Biochemist: We have a 63-residue minibinder against an LpdD-like chaperone-like domain-containing protein from candidate division NC10.

The target sequence is: MQFEFDAGAGRHRVWGTAFVSQEGLAVNLVGGDVPHIGAVAISIPRPSRADARRRSATTSVFALLGHKEDELARPFAASLAQALGRTTVVVAGVHIRRAGPGDIAKVFENAGRAVETIIARVKAPSRDR

The starting binder is: MITVKELIKKLKEKGYRVIRFGNGKDSNIYHIFKGNKRVAYIDAPNEKYKVTEEDKEVLELLQ

Folding the sequences together gives this model.
């Protein structure tokens, strides 16, 4: 099934769409002043090496030259794969022009809220799923 | 060795901004910010952490 999400407001808002398949999760994550494609991450859930009863994930990322979205895409995908036990692909394009003090951290805060929203929506009972 | 919870508390007391990805149960990835720069992250379920910039204070707390 497919749904939209967003978190925050103004320049620090992140938003996008999530597509839930039987085997995985695909997320388009955009935000800031100019949506684009800056990085793609894929995360594959696995048992934790430290404790096989806990879930971890192995994550790979492609970052386009001159883009820093890999710092966001990687943990976004990893947290979703860990929480949901689903292979997760994230396409991220989040850019703040002339970022001032605290702008990047605020984007990360909103991205964290978006992660929680996606987890809650995927785990919630629904007739539409 | 300190717990991830105690480490987070100490980092906040030292003025770092700590941001969590995950639901607090099945996934906890913490991002550690010093000003506008992410200097470290902690992947608690994987018992893995990485310092994205040299920050001796954070490294000492992680060891």

How does it sit?

Structural biologist: All structures and binding outcomes here are computational predictions, and none has been measured. The binder lays its strands across the target's helices. Its F21 sits among target L72, P75, F76, F108, A111, G112 and V115, while its I19, H31 and F33 also meet F108. Binder R17, R20 and D26 pair with target E109, E116 and K123 respectively, and binder N36 hydrogen-bonds to the target backbone between G100 and I104.

Biochemist: The first step swaps in R20H, F21Y and N36Q on the binder. What happens?

Structural biologist: It is predicted to bind far worse, with no reliable placement on the target. Tyrosine brings a hydroxyl to a greasy site, histidine largely gives up arginine's charge, and glutamine lengthens a hydrogen-bonding side chain. Any of these could be responsible.

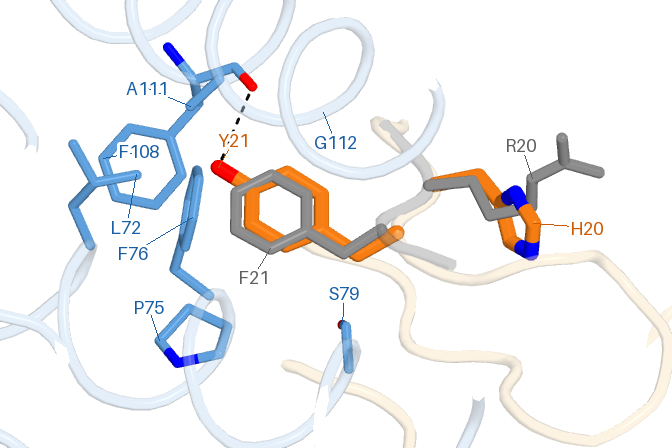
Binder F21Y and R20H with target residues including L72, F76 and F108; old side chains are gray, new ones orange and target residues blue. These views use one predicted model apiece and draw its polar contacts as dashes; some don't hold up in repeat predictions, and the text doesn't count them.

Biochemist: What about A44F, in the third strand?

Structural biologist: Predicted binding is about the same. Neither side chain keeps in contact with the target, so the starting design stays.

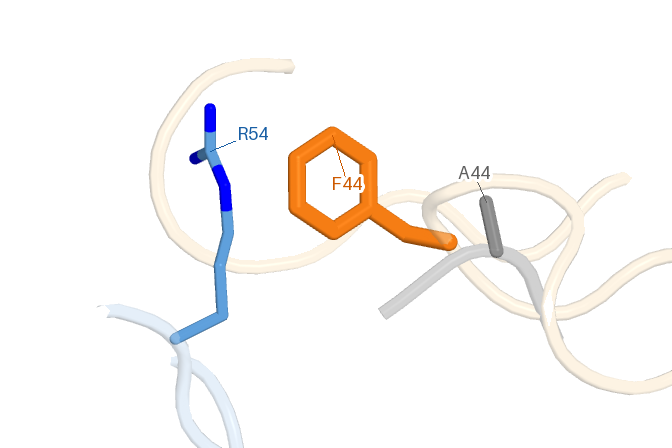
Binder A44F with target R54.

Biochemist: And R17M, F21G and F33Y together?

Structural biologist: By the model, that is far less likely to bind, and no dependable pose emerges. Glycine removes the ring facing the target's hydrophobic patch, methionine cannot form a salt bridge with target E109, and tyrosine adds polarity. Their effects can't be separated here.

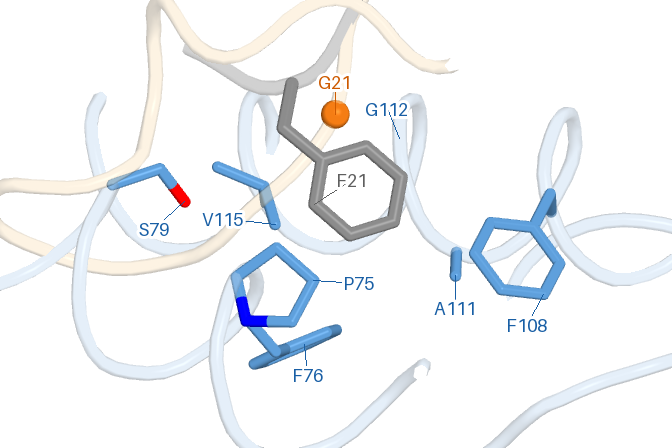
Binder F21G, laid onto the earlier pose, with target P75, F76, F108 and V115.

Biochemist: How do D26W, F33L and N36L fare?

Structural biologist: They are predicted to weaken binding greatly, leaving the pose uncertain. Leucine's side chain cannot make N36's hydrogen bonds, but losing D26's charge or F33's ring might matter too.

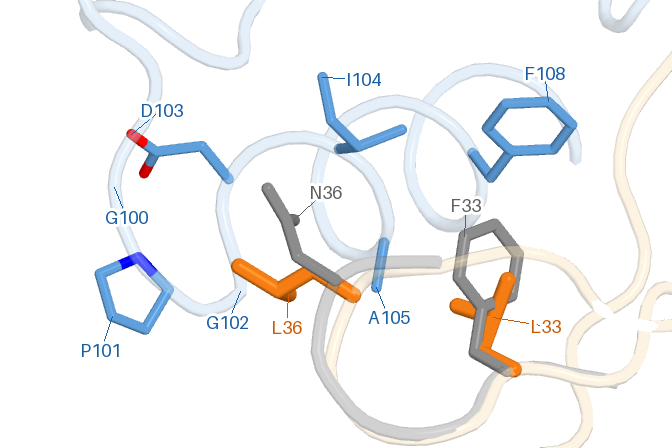
Binder N36L and F33L, laid onto the earlier pose, with target G100 through A105 and F108.

Biochemist: What comes of N23D, I29T and K50L?

Structural biologist: This is predicted to bind better and becomes the best design so far. In a binder loop, D23 keeps its contact with target I119 and adds a salt bridge to K123. The smaller T29 gives up target A78 and S79 and only grazes Q82, while binder position 50 has no lasting contact either way. Binder D43 and P45 also pick up target R54, though some contacts elsewhere go. The new charge pair plausibly helps, but this step doesn't isolate it.

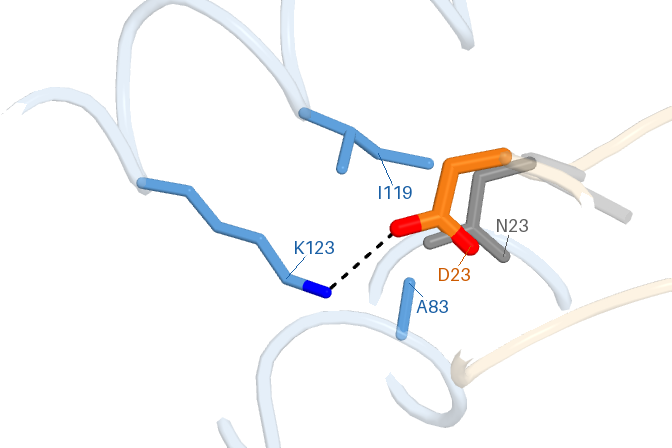
Binder N23D with target A83, I119 and K123.

Biochemist: On that design, what does T52S do?

Structural biologist: It leaves predicted binding essentially unchanged and isn't kept. This loop position has no regular partner on the target with either residue.

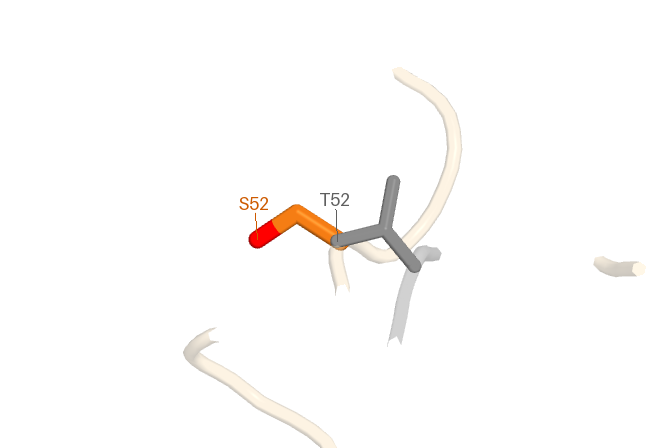
Binder T52S, with no target residue near enough to draw.

Biochemist: And I42L, in the third strand?

Structural biologist: That swap is predicted to strengthen binding, and it carries forward. Isoleucine had no stable contact, and leucine only brushes target R54. However, binder Y49 now hydrogen-bonds to that arginine, and binder E54 and D55 form salt bridges with it, while binder S27 loses hydrogen bonds. The benefit is probably indirect, with the altered branching letting nearby residues settle around the arginine.

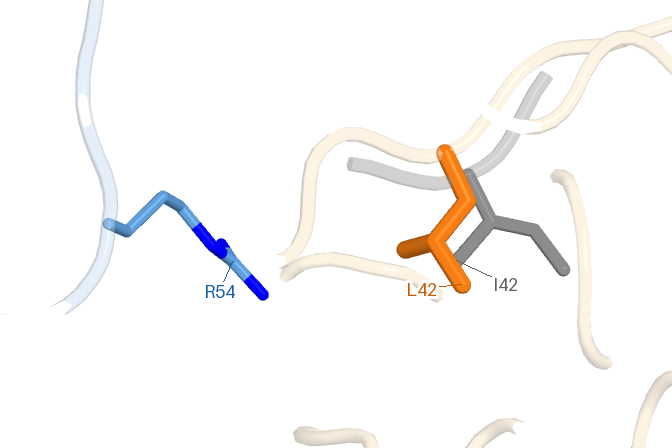
Binder I42L with target R54.

Biochemist: What about I19S, in the first strand?

Structural biologist: It is predicted to bind much worse. Isoleucine lay against target A105, F108 and E109. Serine loses A105, and its new hydrogen bond to the E109 backbone apparently can't replace that nonpolar bulk. Binder D26 also loses its pairing with target K123.

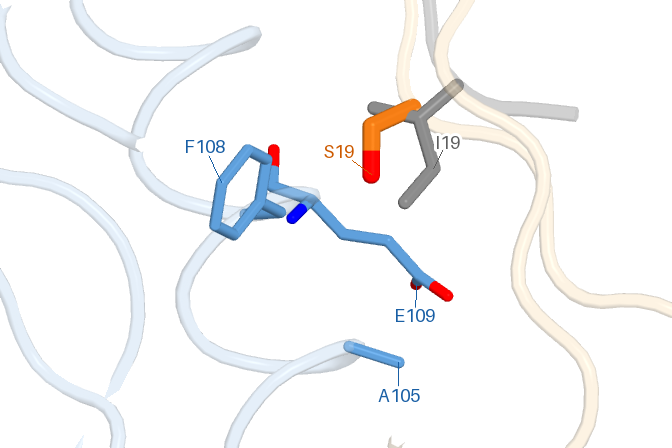
Binder I19S with target A105, F108 and E109.

Biochemist: Suppose the loops take S27Y, Y49K and D55W?

Structural biologist: The model finds that about as likely to bind, so none is kept. Y27 adds contact with target Q82 and a hydrogen bond to the target's R55 backbone, while K49 and W55 let go of target R54. Gains and losses may cancel.

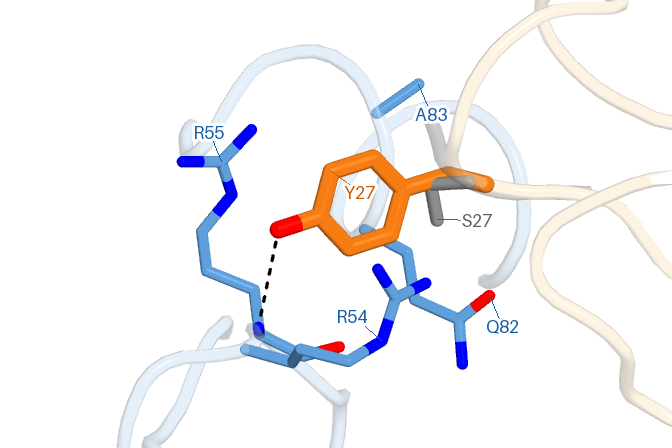
Binder S27Y with target R54, R55, Q82 and A83.

Biochemist: And F21S alone?

Structural biologist: Predicted binding is far weaker, and the binder finds no convincing pose. This isolates position 21: a small polar side chain presumably cannot fill the hydrophobic space that phenylalanine occupied between the target's helices.

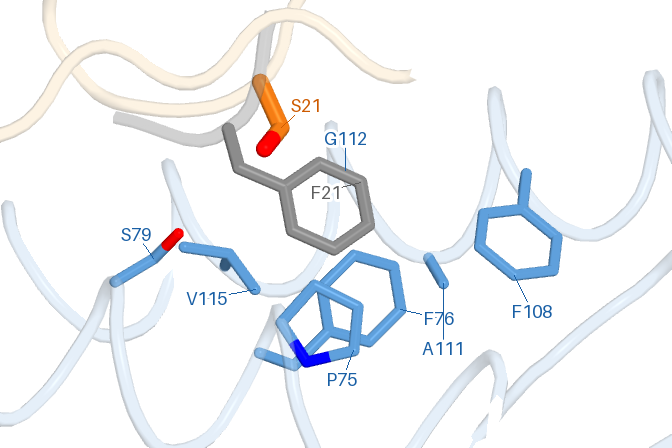
Binder F21S with target P75, F76, F108 and V115.

Biochemist: How about R17H, H31Y and L42Y, one in each strand?

Structural biologist: Together they are predicted to weaken binding sharply. H17 still touches target A105 but loses the salt bridge to E109. Y31 adds target P75, whereas Y42 loses the light touch on target R54. Binder F21 also slips from target F76, S79 and V115, so poorer seating of that ring may contribute.

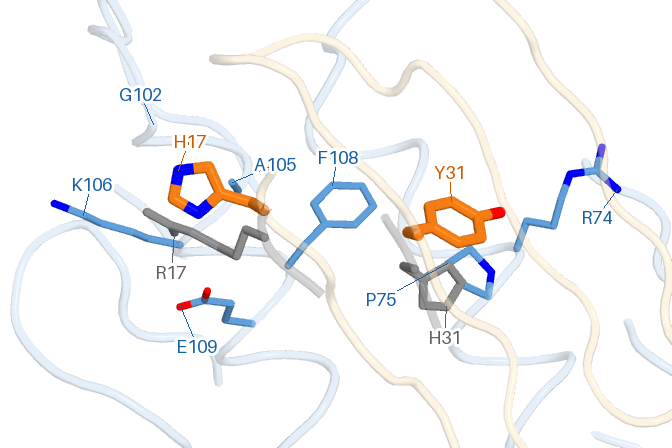
Binder R17H and H31Y with target P75, A105, F108 and E109.

Biochemist: What follows from T29V, L42E and T52N?

Structural biologist: That design is predicted to bind worse. V29 rests against target S79, but E42 and N52 lose their predecessors' faint contact with target R54. The pose shifts, separating binder H31 from target F108 and binder Y49 from target R54. No single swap can be blamed, though an added acid evidently need not pair with a nearby arginine.

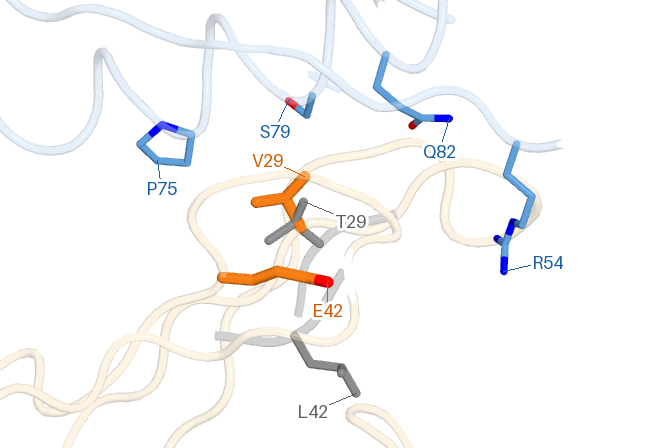
Binder T29V and L42E with target R54, P75, S79 and Q82.

Biochemist: And G22N, just after the first strand?

Structural biologist: It is much less likely to bind, by the model. Both residues only skim the target, but the neighbours change: binder D23 leaves target I119 and K123 for S79 and Q82, and binder F21 loses target F76. Glycine may permit a close turn that a side chain disturbs.

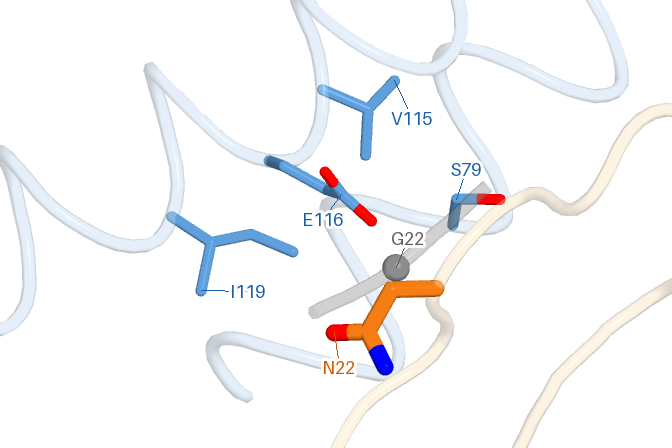
Binder G22N with target S79, V115, E116 and I119.

Biochemist: What do R17T, F21M and R38P do?

Structural biologist: They bring a large drop in predicted binding. Of the ring's target partners, M21 retains only P75, A111 and G112, suggesting that shape matters as well as greasiness. But T17 also loses target A105 and E109, and P38, though it meets target E71, could strain its strand.

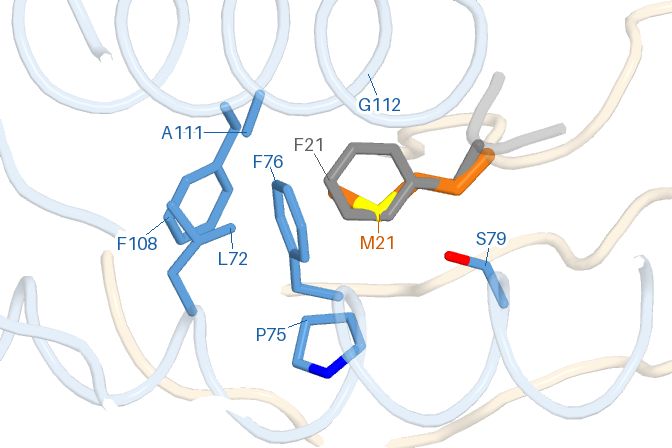
Binder F21M with target L72, P75, F76, F108 and A111.

Biochemist: What about R20K, D23N and D26E?

Structural biologist: The variant is predicted to bind far worse. K20 stays positive yet loses the salt bridge to target E116, perhaps lacking arginine's reach. N23 keeps target I119 but loses the charge pairing with K123, although binder E26 still pairs with that lysine. The lost salt bridges are a likely cause, however conservative the swaps look.

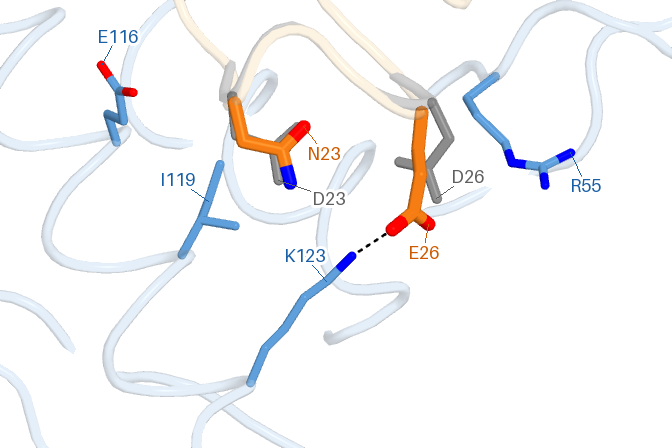
Binder D23N and D26E with target R55, E116, I119 and K123.

Biochemist: And D43Q, in the third strand?

Structural biologist: It is predicted to bind better and is kept. Q43 preserves the hydrogen bond from its own backbone to target R54, and now also lies against target R55 and hydrogen-bonds to that residue's backbone. Glutamine is longer than aspartate and can donate hydrogen bonds, which may suit this target loop. Binder D26 gains a salt bridge to target R55, and binder T29 a hydrogen bond to target Q82.

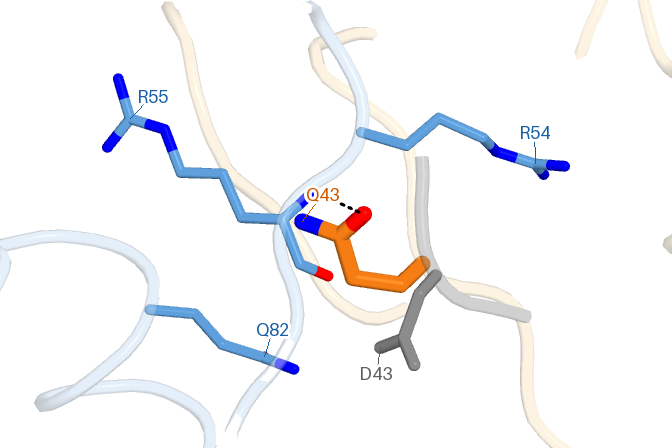
Binder D43Q with target R54, R55 and Q82.

Biochemist: Which design comes out best overall?

Structural biologist: The one carrying N23D, I29T, I42L, D43Q and K50L. It is predicted to bind far better than the start, with a confidently modelled interface.

Its sequence is: MITVKELIKKLKEKGYRVIRFGDGKDSNTYHIFKGNKRVAYLQAPNEKYLVTEEDKEVLELLQ

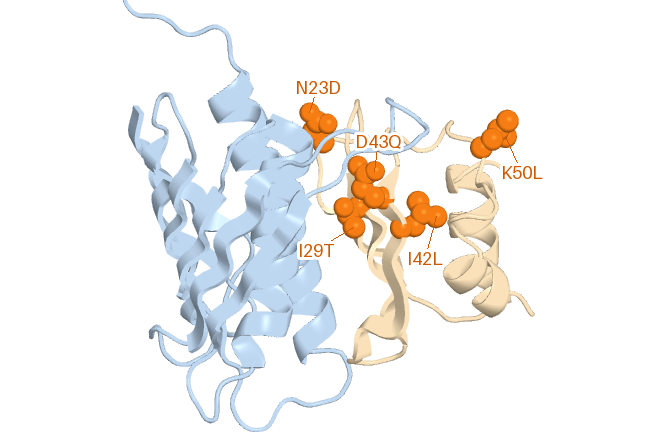
The final complex, with the target pale blue, the binder pale orange and the side chains that differ from the start as orange spheres.

Biochemist: So what does this target want from a binder?

Structural biologist: The predictions favor a hydrophobic centre, with binder F21 between the target's helices, a bulky nonpolar I19 beside it and glycine at 22. Single swaps support each of those. Binder H31 and F33 cover target F108, and binder N36 holds the target backbone, though these were only changed in combinations.

Around that centre, they favor matched charges: binder R17 and R20 opposite target E109 and E116, and binder D23 and D26 opposite target K123, again on evidence from combined swaps. For the target's arginine-rich loop, they favor leucine at binder position 42 and glutamine at 43, with binder Y49, E54 and D55 gathered around target R54.

They argue against shrinking or adding polarity to the binder's hydrophobic centre, putting asparagine at 22, or assuming that a similar residue will preserve a salt bridge.